Scientist: How does a small protein grip a mostly helical surface where oily side chains lie among charged and hydroxyl-bearing ones? The target is a Pseudomonas helix-turn-helix domain protein, and the binder is a 77-residue minibinder.

Target sequence: MTPQSVNSDSPHAHMQPLGGLSSWQERRAKELMLREIGSCVRISEIAEQCNLSRSHFSRAFKKNTGCSPQDWLLRMKIEKAKSLLTTWIPITEVVYECGFADHSHFTRTFSRLEGVPPKVWRRAFHHVIASTHLQTPVINPGTPNRRVRESAADSLRQARAHELRA

Starting binder: MSEEEIKRELEEIAKLIKERLEELGYEAEVSWDYEKISESVYKVIIRIGDLEIEMAIWVPQAGGVFKDWKKLIKEIQ

Co-folded model of the target and the binder:
């Protein structure tokens, strides 16, 4: 059984990882997952589009991307959540827009991937951009304001770093 | 929103952030990058000093995201 048997007759499969998806298969799979990211995405259906069993597809996808299709999808949902968290919409709407069935699952996943809960992430982002200088007068001529700005940036960096402690 | 419009918006956002930080007495290097993942999804990175903020923007929502970012920056004014 050859490592290239999967879709070797598909276009432009010359440079694919051994045992992985062709570039065309990988792009197609990502496109399908991203198009339906706000709804229920079935990995078996995506595998069928690549003419693969679900288990074969998952192994091949992981070889290409470094993670399972399920993990990749969750990461993309959290990346979408971050862009929505930069706006003022309620977190309950962020959960819905990202295709999570419940708030608890969203919060757990977000916290695992980003290192802080979504509400804390939103506050840190807005603190960096908008709100820090409202706390003290900036025009105290004897005191530089570097610490206030560094503290806001450090808060966001610390929030991201928590995920990496494990 | 076209790819060119997204690039223009990111450049404007980076300029606004830098101007705000400098007005507050901080030296700031602000840069951005992007990757088109699909016809409707862009991964974007905003770098503010050592801080890197990475997210994915769906094109139908991009205008609203950029509008809110500009509003946040201008509310400092």
């Amino acid at each position: 059984m050859t490592p290239q048997s999967v879709n070797s007759d598909s276009p432009h499969a010359h440079m694919q990882p051994l045992g992985g998806l062709s570039s065309w298969q990988e792009r197609r799979a990502k496109e399908l997952m991203l198009r339906e990211i706000g709804s229920c995405v079935r990995i078996s259906e995506i595998a069928e589009q690549c003419n693969l069993s679900r288990s074969h597809f998952s192994r091949a996808f992981k070889k290409n991307t470094g993670c399972s299709p399920q993990d990749w999808l969750l990461r993309m949902k959290i990346e979408k959540a971050k862009s929505l968290l930069t706006t003022w919409i309620p977190i309950t709407e962020v959960v819905y827009e990202c295709g999570f069935a419940d708030h608890s699952h969203f919060t757990r996943t977000f916290s695992r991937l980003e290192g802080v809960p979504p509400k804390v992430w939103r506050r840190a982002f807005h603190h960096v951009i908008a709100s820090t200088h409202l706390q003290t007068p900036v025009i105290n001529p004897g005191t530089p304001n570097r610490r206030v700005r560094e503290s806001a940036a450090d808060s966001l960096r610390q929030a991201r770093a928590h995920e990496l402690r494990a | 929103m076209s790819e060119e419009e997204i690039k223009r918006e990111l450049e404007e956002i980076a300029k606004l952030i830098k101007e705000r930080l400098e007005e507050l007495g901080y030296e700031a290097e602000v840069s951005w990058d992007y990757e088109k993942i699909s016809e409707s999804v862009y991964k974007v990175i905003i770098r503010i000093g050592d801080l890197e903020i990475e997210m994915a923007i769906w094109v139908p929502q991009a205008g609203g995201v950029f509008k809110d970012w500009k509003k946040l920056i201008k509310e400092i004014q």

Colleague: It has to bury nonpolar surface while giving partners to polar groups that lose their water. Whether a swap raises or lowers binding is predicted by computation, as are the structures, and neither is measured. Each trial alters the baseline, meaning the best binder so far.

Scientist: Is p.Ile53Glu + p.Ala56Val a stronger or a weaker binder than the start?

Colleague: Weaker, by prediction. In the binder's third strand, Ile53 rests against target Trp121 and Phe125, while Ala56 makes backbone hydrogen bonds to target Glu79 and Ser83. The variant cannot be placed reliably. A charge beside aromatic rings may be costly, or branched valine may fit badly.

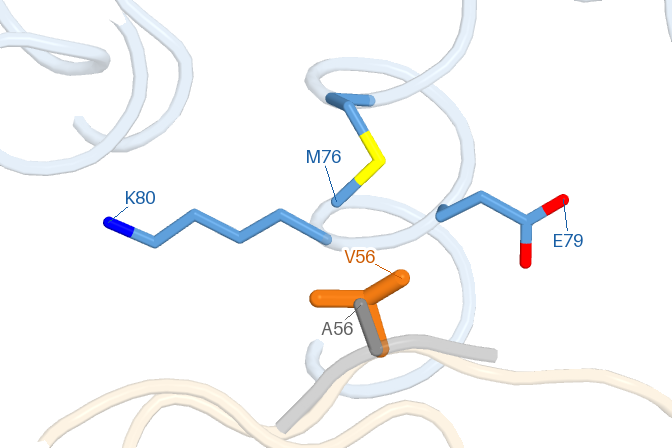
The p.Ala56Val swap laid onto the earlier pose, with the old side chain gray, the new one orange, and target Met76, Glu79 and Lys80 blue. Each close-up shows one of several predicted models, with close polar atoms joined by dashes; the text counts only contacts that most of the models share.

Scientist: Is p.Leu51Glu + p.Ile73His harmful or helpful?

Colleague: Harmful, the prediction says. Binder Leu51 lies against target Val128, and binder Ile73 grazes target Ile129. With both turned polar, the docking becomes uncertain, perhaps because those oily target residues lose suitable partners.

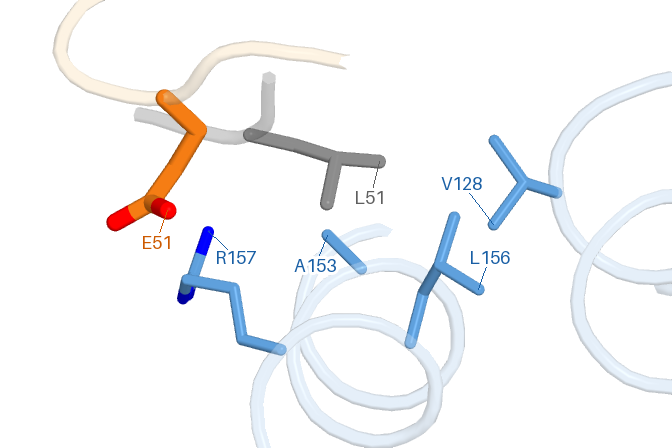
The p.Leu51Glu swap on the earlier pose, near target Val128, Leu156 and Arg157.

Scientist: Rate p.Ile57Asp as positive, negative or null for affinity.

Colleague: Negative, as modelled, with no dependable pose. Binder Ile57 only brushes target Ser83, so lost contact explains little. Aspartate is a poor strand former and may unsettle the binder's third strand.

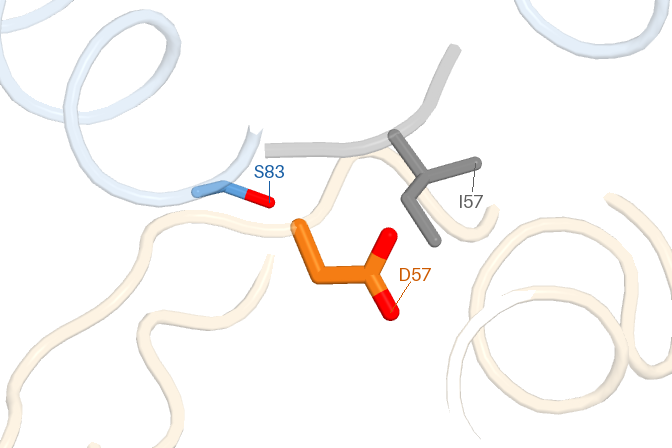
The p.Ile57Asp swap beside target Ser83.

Scientist: Following p.Leu21Glu + p.Ile57Asn, how does the binder compare with the baseline?

Colleague: It is predicted to bind worse, and its placement is unclear. Leu21, in the binder's first helix, has no lasting target contact, and binder Ile57 has little. Both polar replacements at 57 accompany a loss, which hints at a role in the fold, though Glu21 could also be responsible here.

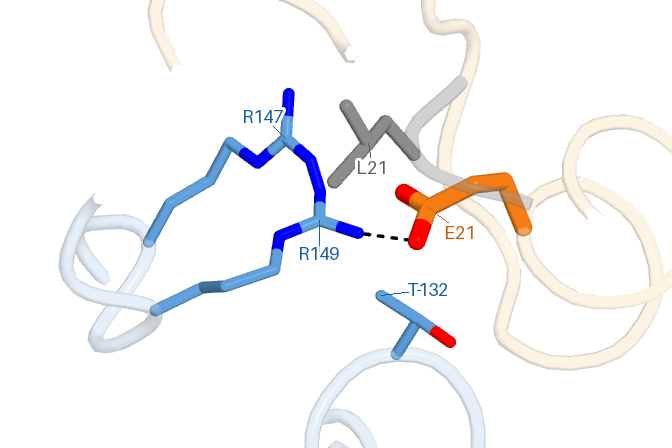
The p.Leu21Glu swap with target Thr132, Arg147 and Arg149.

Scientist: Could you say whether p.Leu51Arg + p.Met55Gln is favourable for binding?

Colleague: Unfavourable, by computation. Binder Leu51 covers target Val128, and binder Met55 stretches across target Lys82, Ser83 and Thr86. No convincing complex emerges afterwards. Both replacements are long and flexible, so their polarity is the likelier trouble.

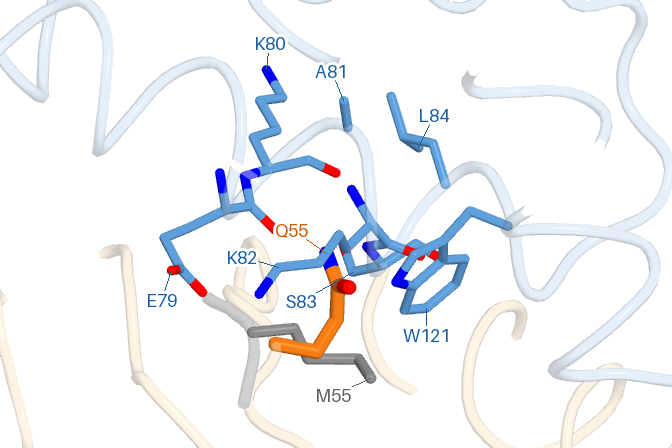
The p.Met55Gln swap on the earlier pose, among target Glu79, Lys82, Ser83 and Trp121.

Scientist: Is p.Glu27Lys + p.Glu75Lys expected to increase affinity?

Colleague: Yes, a large increase is expected, and this becomes the baseline. Binder position 27 is in a loop and 75 in the second helix. The pose shifts, but neither holds a target contact before or after, so the contacts don't explain the gain. Replacing two acids with two bases might act through longer-range electrostatics.

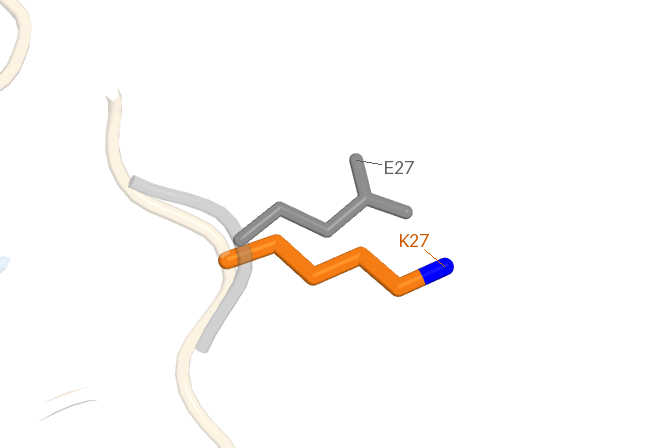
The p.Glu27Lys swap, with no target residue close enough to draw.

Scientist: Which describes p.Asp50Glu + p.Ala56Gly, stronger than that baseline or weaker?

Colleague: Much weaker, in the prediction, with no trustworthy docking. Binder Asp50, in a loop, just reaches target Arg157, whereas binder Ala56 pairs backbones with target Glu79. Glycine can still make that bond, but its flexibility may loosen the strand. The two effects can't be separated.

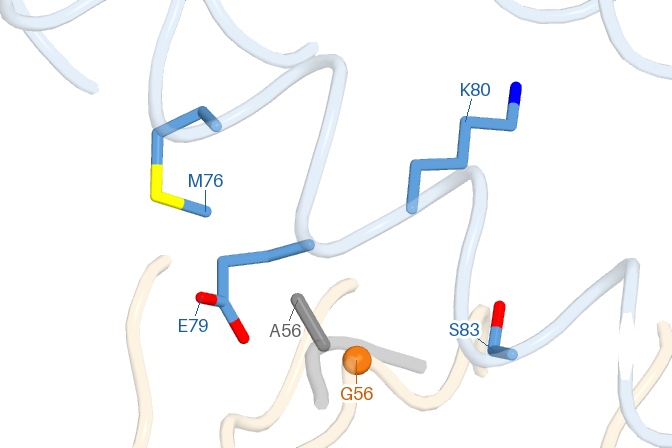
The p.Ala56Gly swap on the earlier pose, near target Glu79, Lys80 and Ser83.

Scientist: Does p.Met55Phe + p.Leu72Phe help or harm?

Colleague: It greatly harms predicted binding. Binder Met55 fits against target Lys82, Ser83 and Thr86, and Leu72, in the binder's second helix, meets target His126. The variant has no clear seat. Nonpolar character alone seems insufficient, and a rigid ring may be too bulky at either site.

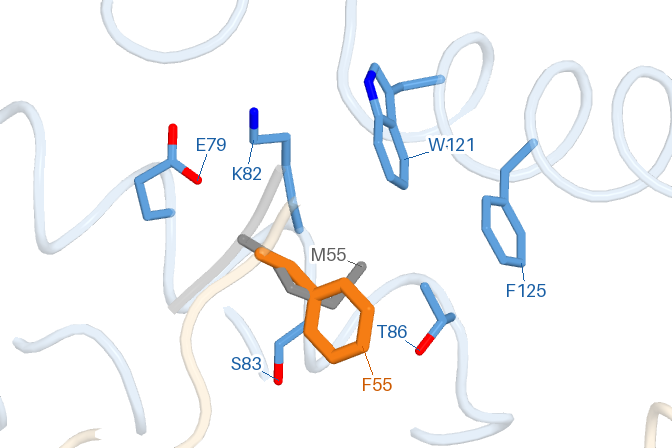
The p.Met55Phe swap among target Lys82, Ser83, Thr86, Trp121 and Phe125.

Scientist: Is p.Leu24Asn + p.Val65Ile positive, negative or null for affinity?

Colleague: Positive, as computed, and both swaps join the baseline. In the binder's first helix, position 24 trades packing against target Leu134 for a hydrogen bond to the backbone of target Ser131. In its second helix, Val65 only skims target Ser83, Thr86 and Thr87, while the longer Ile65 settles on Ser83. Either could help. The pose shifts, and binder Ile53 leaves target Leu156.

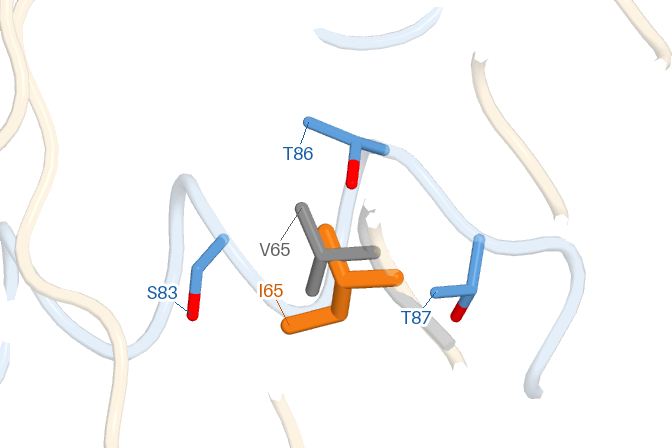
The p.Val65Ile swap facing target Ser83, Thr86 and Thr87.

Scientist: After p.Tyr26Asp + p.Ser40Asp, how does binding compare?

Colleague: It is modelled as far worse. Both are binder loop positions. Tyr26 leans on target Leu134, whereas Asp26 meets target Asn145 and forms a salt bridge with target Arg149. Position 40 has no stable contact either way. As the binder moves, its Ile53 regains target Leu156, but its Val41 loses target Leu34. The salt bridge apparently cannot repay the lost packing.

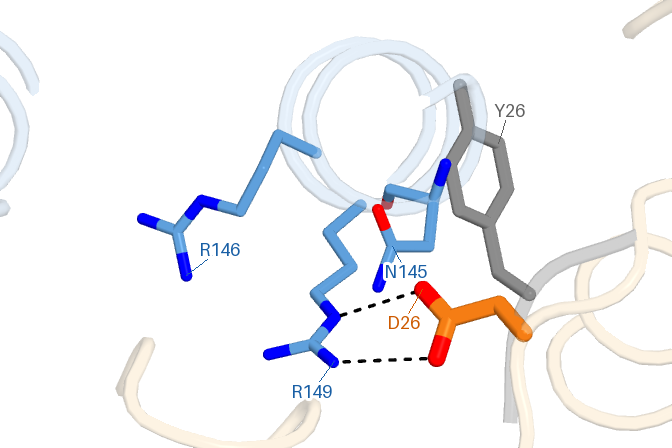
The p.Tyr26Asp swap, with the old binder laid onto the new pose, near target Asn145, Arg146 and Arg149.

Scientist: Would p.Trp58Asp + p.Trp69Phe be a favourable change?

Colleague: No, it is predicted to be strongly unfavourable, with the pose unresolved. Binder Trp58 nestles against target Leu34, Ile37 and Lys80 and hydrogen-bonds to that leucine's backbone. Binder Trp69 touches target Thr86 and Phe125 and hydrogen-bonds to the threonine. Tryptophan offers a broad ring plus an NH donor, and neither replacement supplies both, which probably matters.

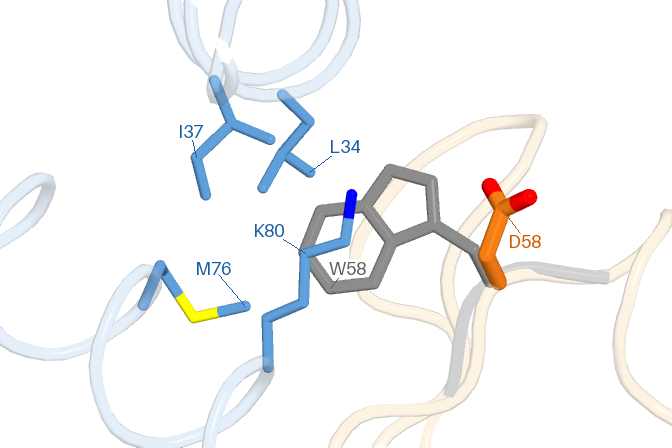
The p.Trp58Asp swap on the earlier pose, with target Leu34, Ile37, Met76 and Lys80.

Scientist: Should we expect p.Ile37Asn to raise affinity?

Colleague: No, a large decrease is expected. The binder's own Ile37, in its first strand, sits against target Leu34 and Trp72, and with asparagine no reliable complex appears. This lone swap suggests that an amide is a poor partner for that nonpolar patch.

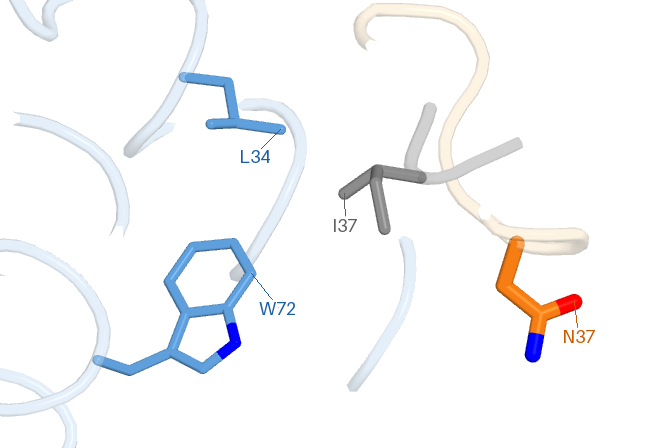
The p.Ile37Asn swap on the earlier pose, beside target Leu34 and Trp72.

Scientist: Does p.Ala56Asn make a stronger binder or a weaker one?

Colleague: A stronger one, by prediction, and it is carried forward. Alanine's backbone bonds and packing give way to a hydrogen bond from Asn56 to target Glu79. The pose adjusts, bringing binder Asp68 and Leu72 against target Trp88, with Asp68 also bonding to its backbone. Unlike valine or glycine, asparagine has a side-chain donor suited to a carboxylate, which may explain the difference.

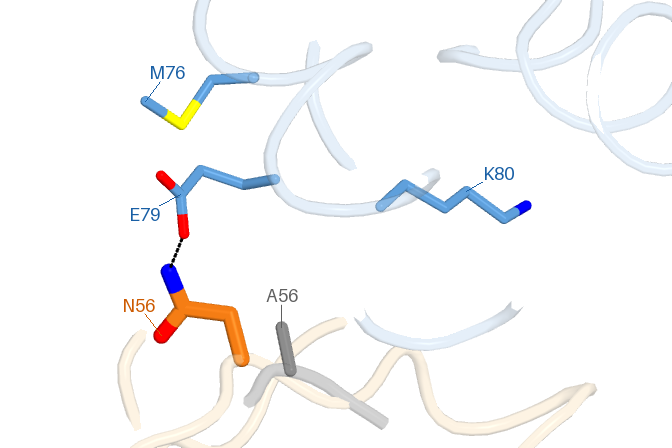
The p.Ala56Asn swap with target Met76, Glu79 and Lys80.

Scientist: Is p.Asn24Gln + p.Glu35Lys helpful or harmful?

Colleague: Harmful, as modelled. In this baseline, binder Asn24 no longer holds a steady contact, nor does Glu35 in the binder's first strand, and neither replacement gains one. A shift adds packing from binder Met55 and Trp69 onto target Phe125, so the contacts leave the loss unexplained.

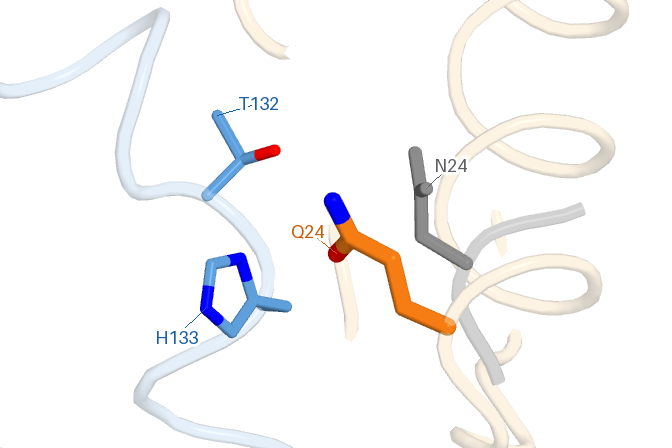
The p.Asn24Gln swap near target Thr132 and His133.

Scientist: How would you rate p.Glu35His + p.Lys43Gln for affinity?

Colleague: About null, by prediction, so the baseline stays. These binder strand positions make no persistent target contact before or after, which fits their tolerating these swaps.

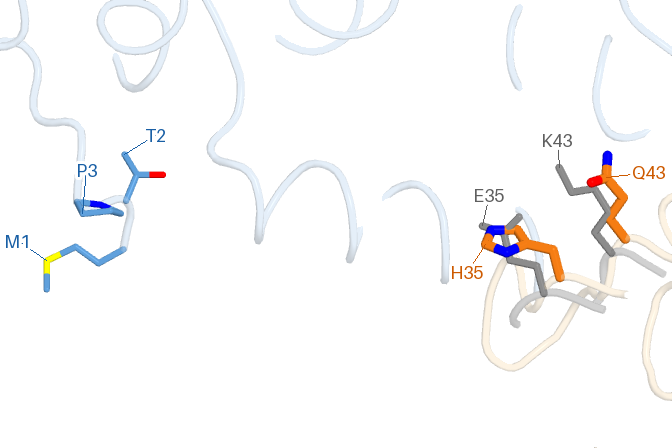
The p.Glu35His + p.Lys43Gln swaps with target Met1, Thr2 and Pro3.

Scientist: With p.Ser40Thr + p.Lys75Glu, how does the binder compare?

Colleague: It is computed to bind comparably and isn't kept. Binder Thr40 turns serine's light touch on target Arg35 into packing, while binder position 75 still grazes target Ala130 but no longer Trp88. Binder Gln77 gains a backbone bond to that alanine and contact with target His133. Restoring Glu75 at no evident cost hints that Lys27 matters more in the earlier pair, unless Thr40 compensates.

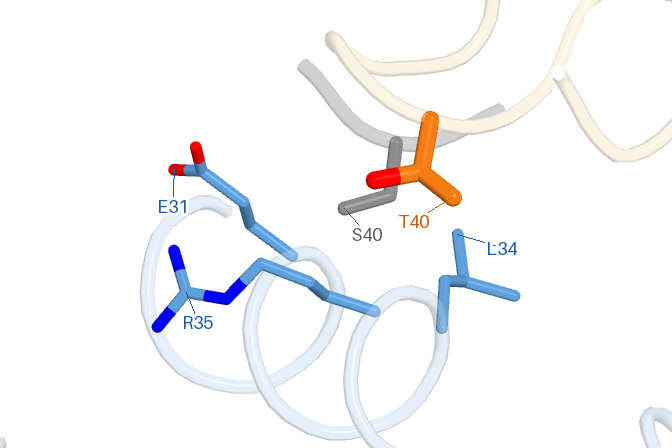
The p.Ser40Thr swap beside target Glu31, Leu34 and Arg35.

Scientist: Can you say whether p.Val41Phe + p.Met55Gln favours binding?

Colleague: It is very unfavourable in the prediction. Val41, in the binder's second strand, touches target Leu34, but Phe41 lies on target Glu79 and Lys80 instead. Binder Gln55 keeps target Thr86 and reaches Trp121, losing Lys82 and Ser83. The altered pose adds some contacts elsewhere, yet binder Trp58 loses its hydrogen bond and packing with target Leu34. Uncovering that leucine is a plausible cause.

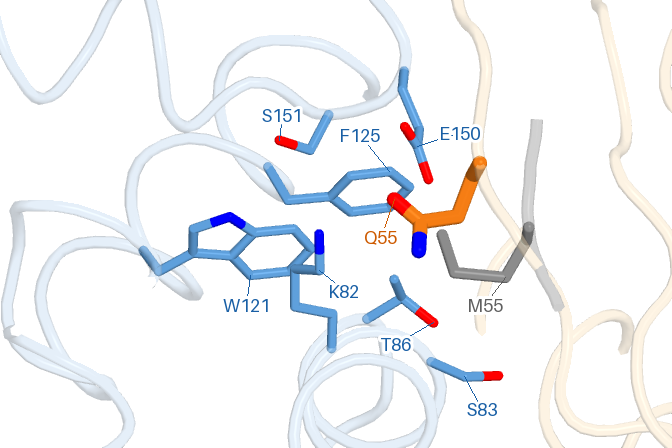
The p.Met55Gln swap among target Lys82, Ser83, Thr86 and Trp121.

Scientist: Is an affinity increase expected from p.Tyr26Leu + p.Glu35Pro?

Colleague: No, a large drop is expected, and the docking turns ambiguous. Binder Tyr26 now only brushes target His133, and binder Glu35 has no regular target partner. Proline lacks a backbone NH and may disrupt the strand, although losing the tyrosine could contribute.

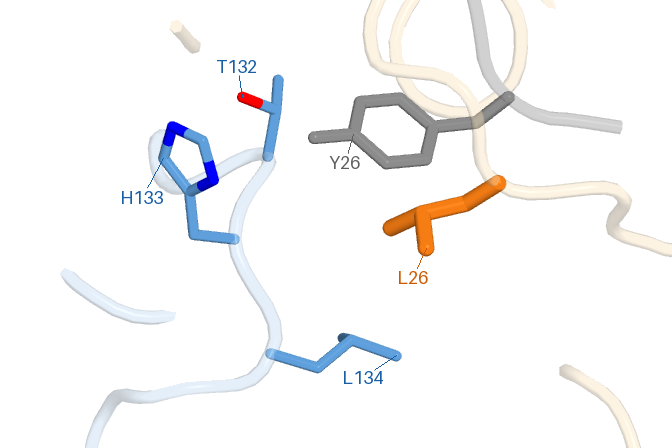
The p.Tyr26Leu swap on the earlier pose, near target Thr132, His133 and Leu134.

Scientist: Which design is best overall?

Colleague: The one carrying p.Leu24Asn + p.Glu27Lys + p.Ala56Asn + p.Val65Ile + p.Glu75Lys. It is predicted to bind far better than the start, with a confidently modelled interface.

Final binder: MSEEEIKRELEEIAKLIKERLEENGYKAEVSWDYEKISESVYKVIIRIGDLEIEMNIWVPQAGGIFKDWKKLIKKIQ

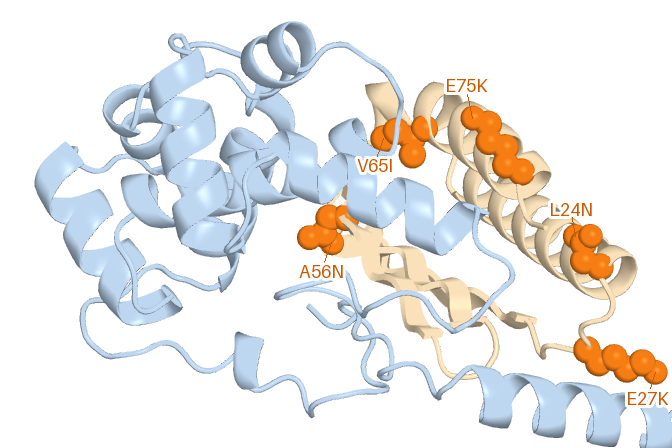
The whole final complex, with the target pale blue, the binder pale orange and side chains that differ from the start as orange spheres.

Scientist: So what does this target want from a binder?

Colleague: The predictions favour nonpolar cover for target Leu34, from binder Val41 and Trp58, with isoleucine retained at binder position 37. Along the target helix from Glu79 to Thr86, they favour flexible, nonpolar Met55 and hydrogen bonds from Asn56, Gln61 and Trp69. The binder's second helix extends that grip, with Ile65 on target Ser83 and Thr87, and Asp68, Lys71 and Leu72 around target Trp88. The lysine pair at binder positions 27 and 75 is favoured too, for unclear reasons.

They disfavour polar replacements for the binder's oily strand residues, extra aromatic bulk at 41, 55 or 72, losing Tyr26 or the two interface tryptophans, and putting glycine or proline into its strands, though much of that evidence comes from paired swaps. Above all, they favour keeping target Leu34 covered over gaining contacts elsewhere.